Researcher: The target is the chaperone NapD from Coriobacteriia: MVISSLVVNAVADKASTAAEALAAIPGVEVHGCEEGKIVVTIEAETSVESHDIAATFMDIEGVYGVGLVYFNFEDDPTVNPSRVSGDRSPAE

The starting antibody Fv, numbered sequentially along each chain, is: VH: QVQLVQSGAEVKKPGASVKVSCKASGYTFTDSAINWVRQAPGQGLEWMGEIFPESGNTYYDEKFQGRVTMTRDTSISTAYMELSRLRSDDTAVYYCARLNLYNGYGLDYWGQGTTVTVSS VL: DIQMTQSPSFLSASVGDRVTITCRASQSVLLSVAWYQQKPEKAPKRLIYKNSKSDSGVPSRFSGSGSGTEFTLTISSLQPEDFATYYCQQDLNYTSTFGQGTKLEIK

Co-folded model of the target and the binder:
């Protein structure tokens, strides 16, 4: 069981609809939405599954950015776990 | 029909500043972020930063923090990039480019480029 | 910053060849990768965005693939007009980084 934390950035007039779309994804919880910043968590069985879920956020209408606040890459052979950065949040 | 038109070439001395303009047309200026990218002679593309025209919010690459200022005037759909304390390795072509916030990622339209030459 | 390491830096190939250019990110960028073609003395032109989506008017021989930290641009059958320099870009988290470029020469 892996918990990941993200900020999803959406344009203002699409933010409410994007938050609803995010909340509808199994394992995804929306924890707040302010000024187009949507705070979410992903609960998945593996870090590969968590990565795949996060990638689908980029297809949501009005989403123009995804910020990785805390993300586990241990099960993804293309990802180096030592390079996971919690320090690289959006500058805002 | 989307166009980004930049100001003309500049020649500057070390220590001076340069301000490049980028006028947008053919779309709603506030539906985008304007990015600035430079390319030194014979070199690759180097991202400098971006400005969100609606809010005026800016995000700069660490290399340019403290020397670059990006602004905009939404009434004339124009973005500006000012680089201060110029040195010879700032000689480059400077591009503005559009990130369309409503249809994805990456820079879909680019200005023609502005050559800035810094010579002693 | 997220580093994008592009390989190879230089590539020579014949018309009709299949060409692959690779970018590796220093950390996951999900699918937030774009690919650009730049011809001499011209501004870059976007070919691919969101890893695998083609721009309007881009020939079908150009395709993008990958995820996370490793991404590829493939030209399935190289044409004479594909002589150019190619760049990858990540644009996750309001910060952006380009690969150093791949100069493609046609034999």
């Amino acid at each position: 069981m892996v918990i990941s934390s993200l900020v999803v950035n959406a344009v203002a007039d699409k933010a409410s609809t994007a938050a609803e779309a995010l909340a509808a994804i199994p394992g995804v919880e929306v924890h707040g939405c302010e000024e187009g910043k949507i705070v979410v968590t992903i609960e998945a069985e593996t870090s590969v599954e968590s990565h795949d879920i996060a990638a689908t956020f980029m297809d949501i209408e009005g989403v123009y950015g995804v910020g990785l606040v805390y993300f586990n890459f241990e099960d993804d052979p293309t990802v180096n776990p030592s390079r996971v950065s919690g320090d690289r949040s959006p500058a805002e | 029909q989307v166009q980004l038109v930049q100001s003309g070439a500049e020649v500057k001395k070390p220590g001076a500043s340069v301000k490049v303009s980028c006028k947008a047309s053919g779309y709603t200026f506030t539906d985008s972020a304007i990015n600035w990218v430079r390319q030194a002679p014979g070199q690759g593309l180097e991202w400098m930063g971006e400005i969100f025209p609606e809010s005026g919010n800016t995000y700069y690459d660490e290399k340019f923090q403290g020397r670059v200022t990006m602004t905009r005037d939404t009434s004339i759909s124009t973005a500006y990039m000012e680089l201060s304390r110029l040195r010879s390795d700032d000689t480059a072509v400077y591009y503005c480019a559009r990130l369309n916030l409503y249809n994805g990622y990456g820079l879909d339209y680019w200005g023609q480029g502005t050559t800035v030459t810094v010579s002693s | 910053d997220i580093q994008m390491t592009q390989s190879p830096s230089f590539l020579s190939a014949s018309v009709g060849d299949r060409v692959t250019i690779t970018c590796r990110a220093s950390q996951s960028v999900l699918l937030s990768v774009a690919w650009y073609q730049q011809k001499p003395e011209k501004a870059p032109k976007r070919l691919i965005y969101k890893n695998s989506k083609s721009d309007s008017g881009v020939p079908s021989r150009f395709s993008g693939s990958g995820s996370g930290t490793e991404f590829t641009l493939t030209i399935s059958s190289l044409q004479p007009e594909d002589f150019a320099t190619y760049y990858c870009q990540q644009d996750l988290n309001y910060t952006s980084t380009f690969g150093q470029g791949t100069k493609l020469e046609i034999k």

Modeller: All structures and binding effects here are computed predictions, and none is a measurement.

Researcher: In which direction do light L30I and light L31M together push binding?

Modeller: Sharply downward, by prediction. In the parent, light L30 lies against target H51, A54, M58, V66 and L68, and light L31 against target A55 and M58. The variant has no reliable placement. Both replacements are hydrophobic, so shape may be the problem, but neither can be blamed alone.

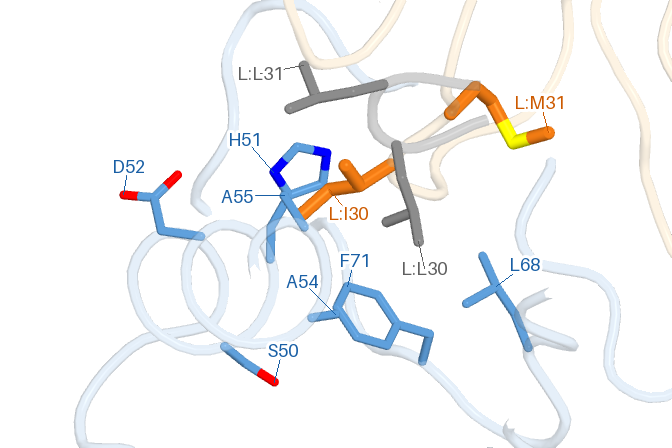
Light L30I and L31M are overlaid on the parent's pose near target H51, A54, A55 and L68, with old side chains gray, new ones orange and target residues blue. These views use one predicted model apiece and draw its polar contacts as dashes; a bond that most other predictions lack is treated as absent in the text.

Researcher: Is binding impaired by light Q27L with light S32V?

Modeller: Yes, it is predicted to suffer. Light Q27 only grazes target R83, while light S32 rests on target M58. Branched valine might crowd that methionine, but the variant's pose is uncertain and the mutations come as a pair. The starting design remains the parent.

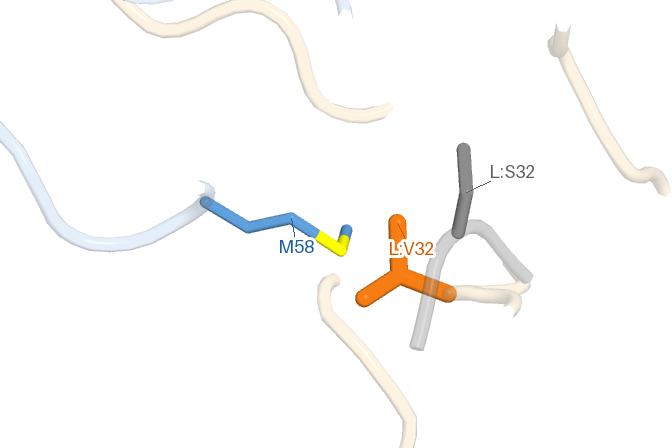
Light S32V is superimposed on the parent's pose beside target M58.

Researcher: Should we consider heavy Y105F a downgrade from the parent?

Modeller: No, a predicted upgrade, and it is carried forward. This CDR-H3 ring keeps its contacts with target M58 and Y64 and adds V63 and G65. Shedding the hydroxyl probably lets it settle against a largely nonpolar patch. Elsewhere, light K53 gains a salt bridge to target D59.

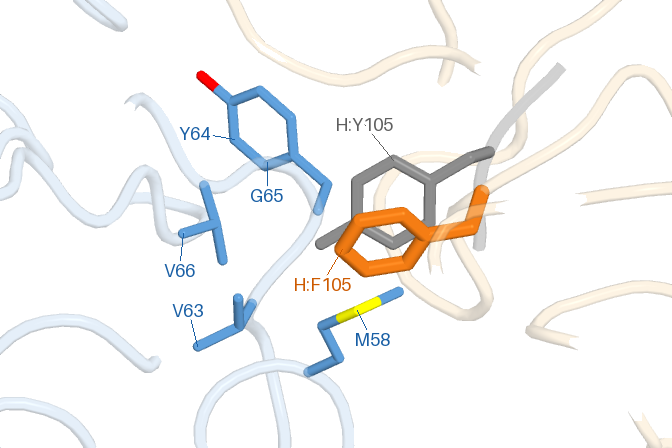
Heavy Y105F is shown with target M58, V63, Y64, G65 and V66.

Researcher: Which way does light Y94H move binding?

Modeller: Far downward in the prediction. This CDR-L3 tyrosine hydrogen-bonds to target N9 in the starting design, but leans on target R88 in the current parent. With histidine, no dependable pose emerges. The smaller, more polar ring may be unable to match tyrosine's reach and packing surface.

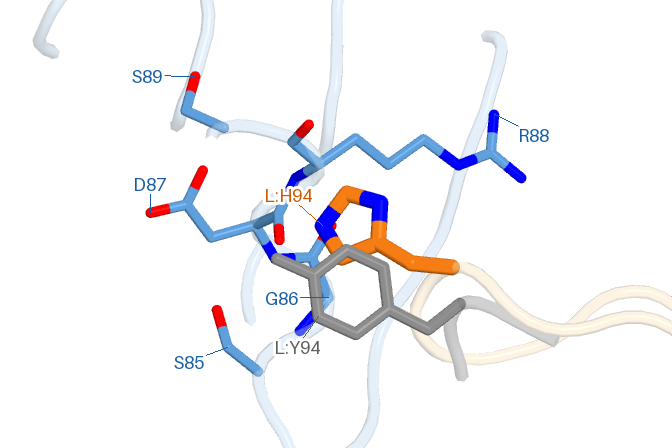
Light Y94H is laid onto the parent's pose near target S85 through S89.

Researcher: Does heavy L101V impair binding?

Modeller: Yes, modelled binding weakens. Like leucine, valine at this CDR-H3 position touches target V11 and Y64, but neighbouring heavy Y102 stops packing against target D13. A shorter side chain that branches near the backbone may disturb how the loop presents that tyrosine.

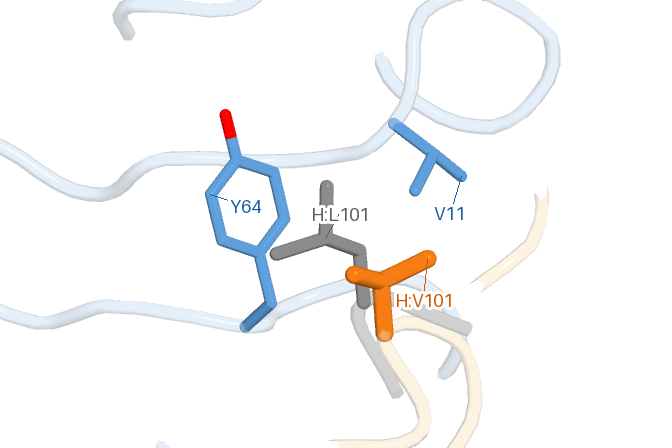
Heavy L101V appears beside target V11 and Y64.

Researcher: Is the variant with heavy G104V and light Y94Q a downgrade?

Modeller: Yes, a large predicted downgrade. In the parent, heavy G104 has no consistent target contact and light Y94 meets target R88. The variant cannot be placed with confidence. Losing the tyrosine may again be costly, though replacing a flexible glycine could also strain CDR-H3.

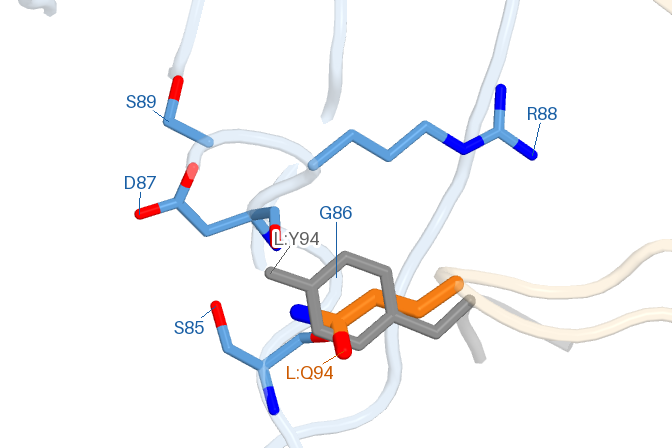
Light Y94Q is overlaid on the parent's pose alongside target S85 through S89.

Researcher: In which direction does light L31K push binding?

Modeller: Upward, by prediction, so this becomes the parent. Lysine preserves leucine's packing against target A55 and M58 and adds a salt bridge to target D59. Its hydrocarbon stem and charged tip seem to suit a nonpolar patch with an acidic edge. The pose shifts, light L30 picks up target V66, and light K53 gives up its own bridge to D59.

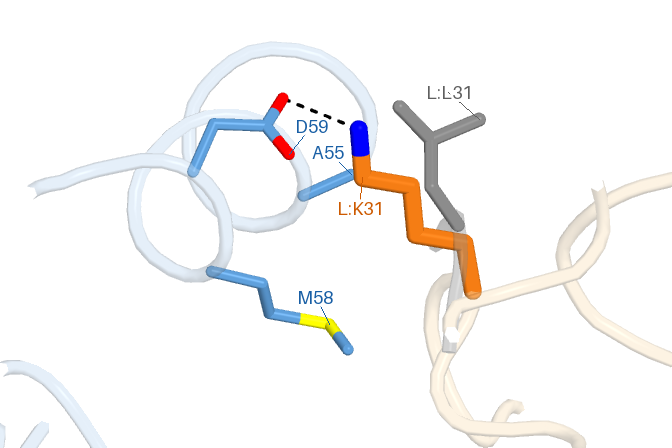
Light L31K is shown with target A55, M58 and D59.

Researcher: Is binding harmed by heavy Y102W?

Modeller: Yes, severely, according to the prediction. Tryptophan still covers target V11, D13 and K14, but tyrosine's hydrogen bond to D13 disappears and the pose moves. A bigger aromatic surface apparently cannot replace a well-placed hydroxyl.

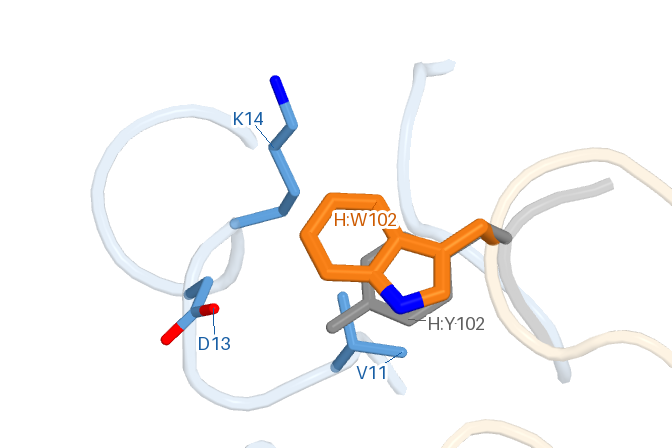
Heavy Y102W is drawn with target V11, D13 and K14.

Researcher: Would heavy T58M count as a downgrade?

Modeller: No, it is predicted to be essentially a lateral move, and the parent stays. This CDR-H2 position forms a backbone-to-backbone hydrogen bond with target A91, which either residue can supply. Methionine adds packing against A91 without evident benefit.

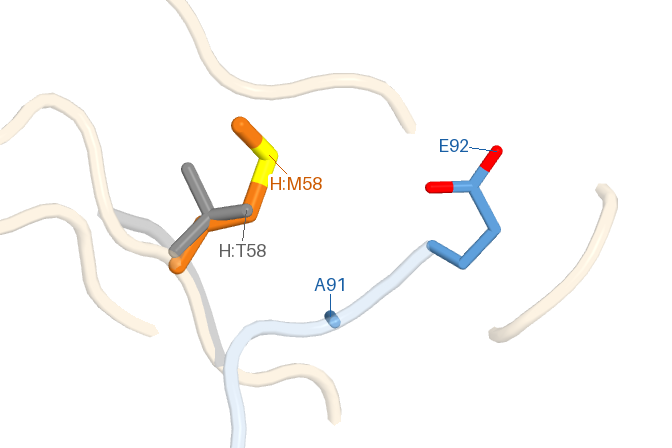
Heavy T58M appears near target A91 and E92.

Researcher: Where does heavy L101Y take binding?

Modeller: A long way down, as modelled. Tyrosine retains the contacts with target V11 and Y64, yet heavy Y102 loses its packing on target D13, and light L30 loses target V66. The bulkier ring may unsettle the fit beyond its own site.

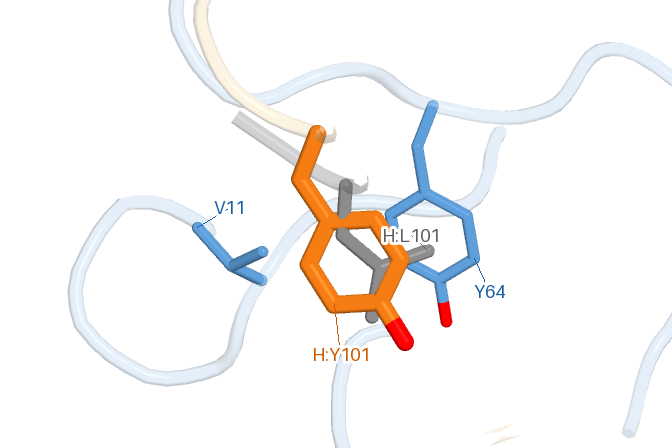
Heavy L101Y is shown against target V11 and Y64.

Researcher: Is binding impaired by heavy Y102E?

Modeller: Yes, it is expected to weaken. The packing on target V11, D13 and K14 and the hydrogen bond to D13 are gone, and glutamate sits near target E61, where like charges probably repel. Both replacements at heavy 102 lose that hydrogen bond, which suggests it matters.

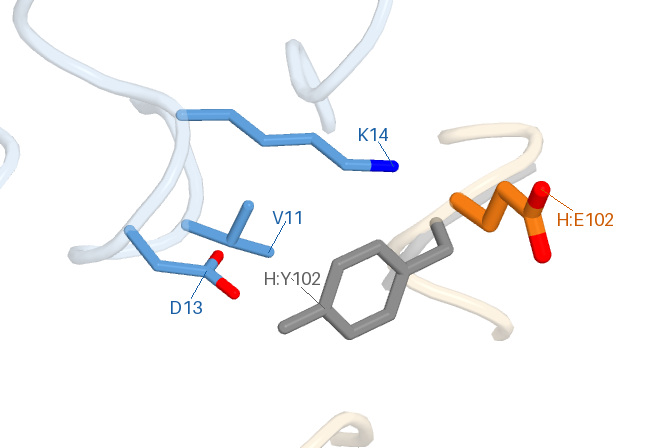
Heavy Y102E is pictured with target V11, D13 and K14.

Researcher: Should heavy L101H be considered a downgrade from the parent?

Modeller: Yes, a major one in the prediction. Histidine still meets target V11 and Y64, but the pose changes. Light N93 gains a backbone hydrogen bond with target V66, while light L30 loses its contact there. Together with valine and tyrosine, this suggests that the site prefers leucine's particular shape and nonpolar character.

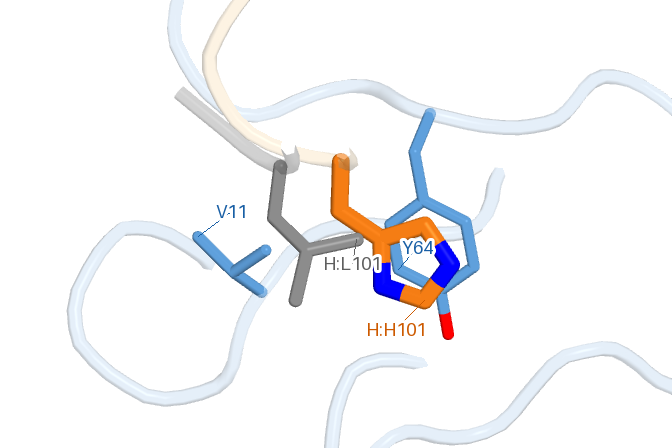
Heavy L101H is drawn beside target V11 and Y64.

Researcher: Which way does light N93T push binding?

Modeller: Steeply downward, by prediction. This CDR-L3 asparagine lies against target G67, whereas threonine, in a shifted pose, only brushes target R88. Branching close to the backbone may keep it from lying along the target strand.

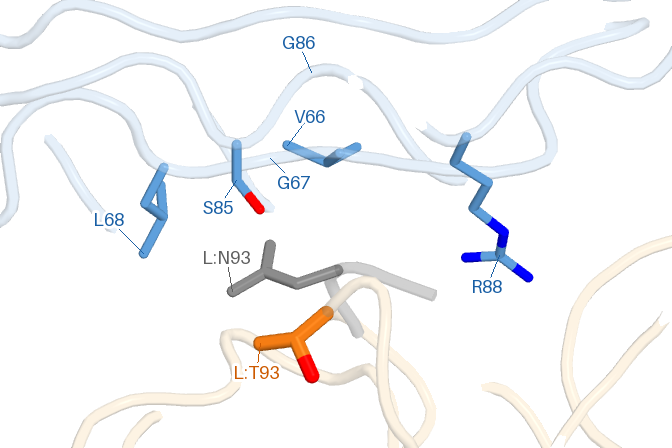
Light N93T is shown with target V66, G67, L68 and R88.

Researcher: Do heavy N57E and light S32A together impair binding?

Modeller: Not at all; predicted binding is enhanced, and both mutations are kept. The pose shifts, and heavy 57 in CDR-H2 trades glancing contacts with target P90 and E92 for one with target K37. Light A32 rests on target M58, as serine does. Glutamate may feel some attraction to the lysine, and alanine may suit the nonpolar methionine, but this step cannot separate their contributions.

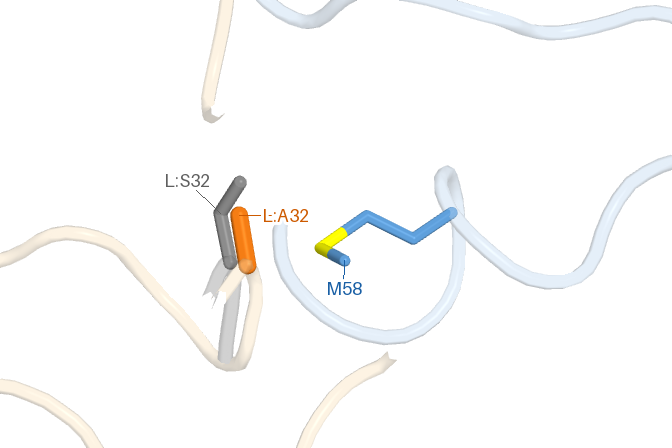
Light S32A appears next to target M58.

Researcher: Is light N51A a downgrade from that parent?

Modeller: No, computed binding is about level, and the mutation is not kept. Neither residue at this CDR-L2 position makes a lasting contact with the target. Light L30 loses a contact with target M58, at no apparent cost.

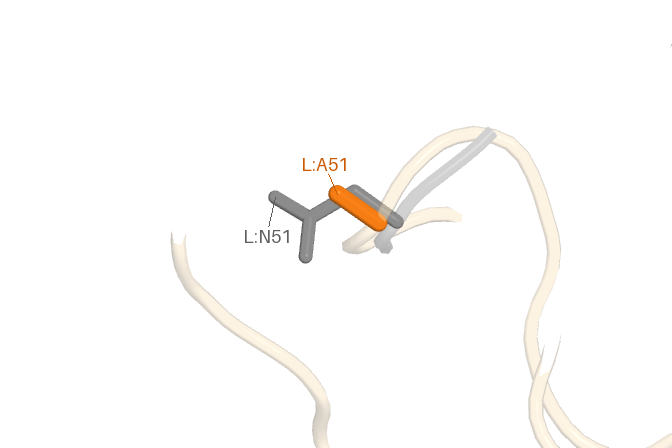
Light N51A is shown with no target residue close enough to draw.

Researcher: Which design comes out best overall?

Modeller: The one carrying heavy N57E and Y105F with light L31K and A32 in place of S32. It is predicted to bind far better than the start, and its interface is modelled with confidence: VH: QVQLVQSGAEVKKPGASVKVSCKASGYTFTDSAINWVRQAPGQGLEWMGEIFPESGETYYDEKFQGRVTMTRDTSISTAYMELSRLRSDDTAVYYCARLNLYNGFGLDYWGQGTTVTVSS VL: DIQMTQSPSFLSASVGDRVTITCRASQSVLKAVAWYQQKPEKAPKRLIYKNSKSDSGVPSRFSGSGSGTEFTLTISSLQPEDFATYYCQQDLNYTSTFGQGTKLEIK

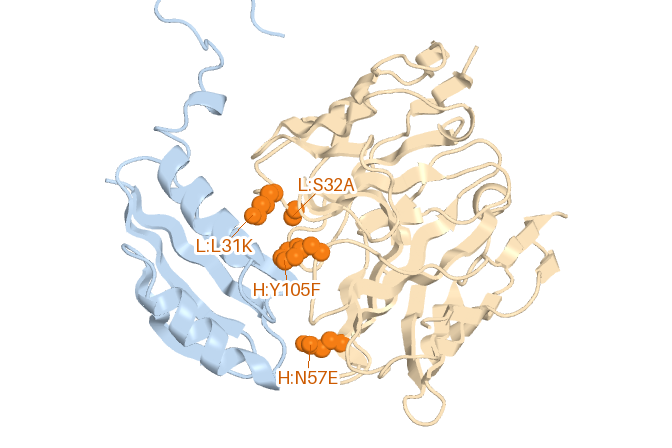
The final complex is shown with the target pale blue, the binder pale orange and the side chains that differ from the start as orange spheres.

Researcher: What does this target want from a binder?

Modeller: The predictions favor closely fitting nonpolar side chains around target M58 and the strand from Y64 to L68. Heavy F105 spans target M58 and Y64, heavy F52 and L101 also meet Y64, and light L30 and L92 cover target V66. At light 31 they favor lysine, which packs on the helix while reaching target D59. Alanine at light 32 and glutamate at heavy 57 are supported only as a pair.

Polar contacts surround that core. In the final model, heavy Y102 hydrogen-bonds to target D13, light N93 to target N9, and light Y94 to target N9 and K37. Light S28 bonds to target H51 and light K50 to the backbone of target M58, though no step tests either.

The predictions argue against valine, tyrosine or histidine at heavy 101, tryptophan or glutamate at heavy 102, threonine at light 93, and giving up tyrosine at light 94. The light pairs L30I with L31M and Q27L with S32V also fare poorly. Heavy 101 shows why a replacement needs judging across the whole interface: it can touch the same target residues and still cost other binder residues their contacts.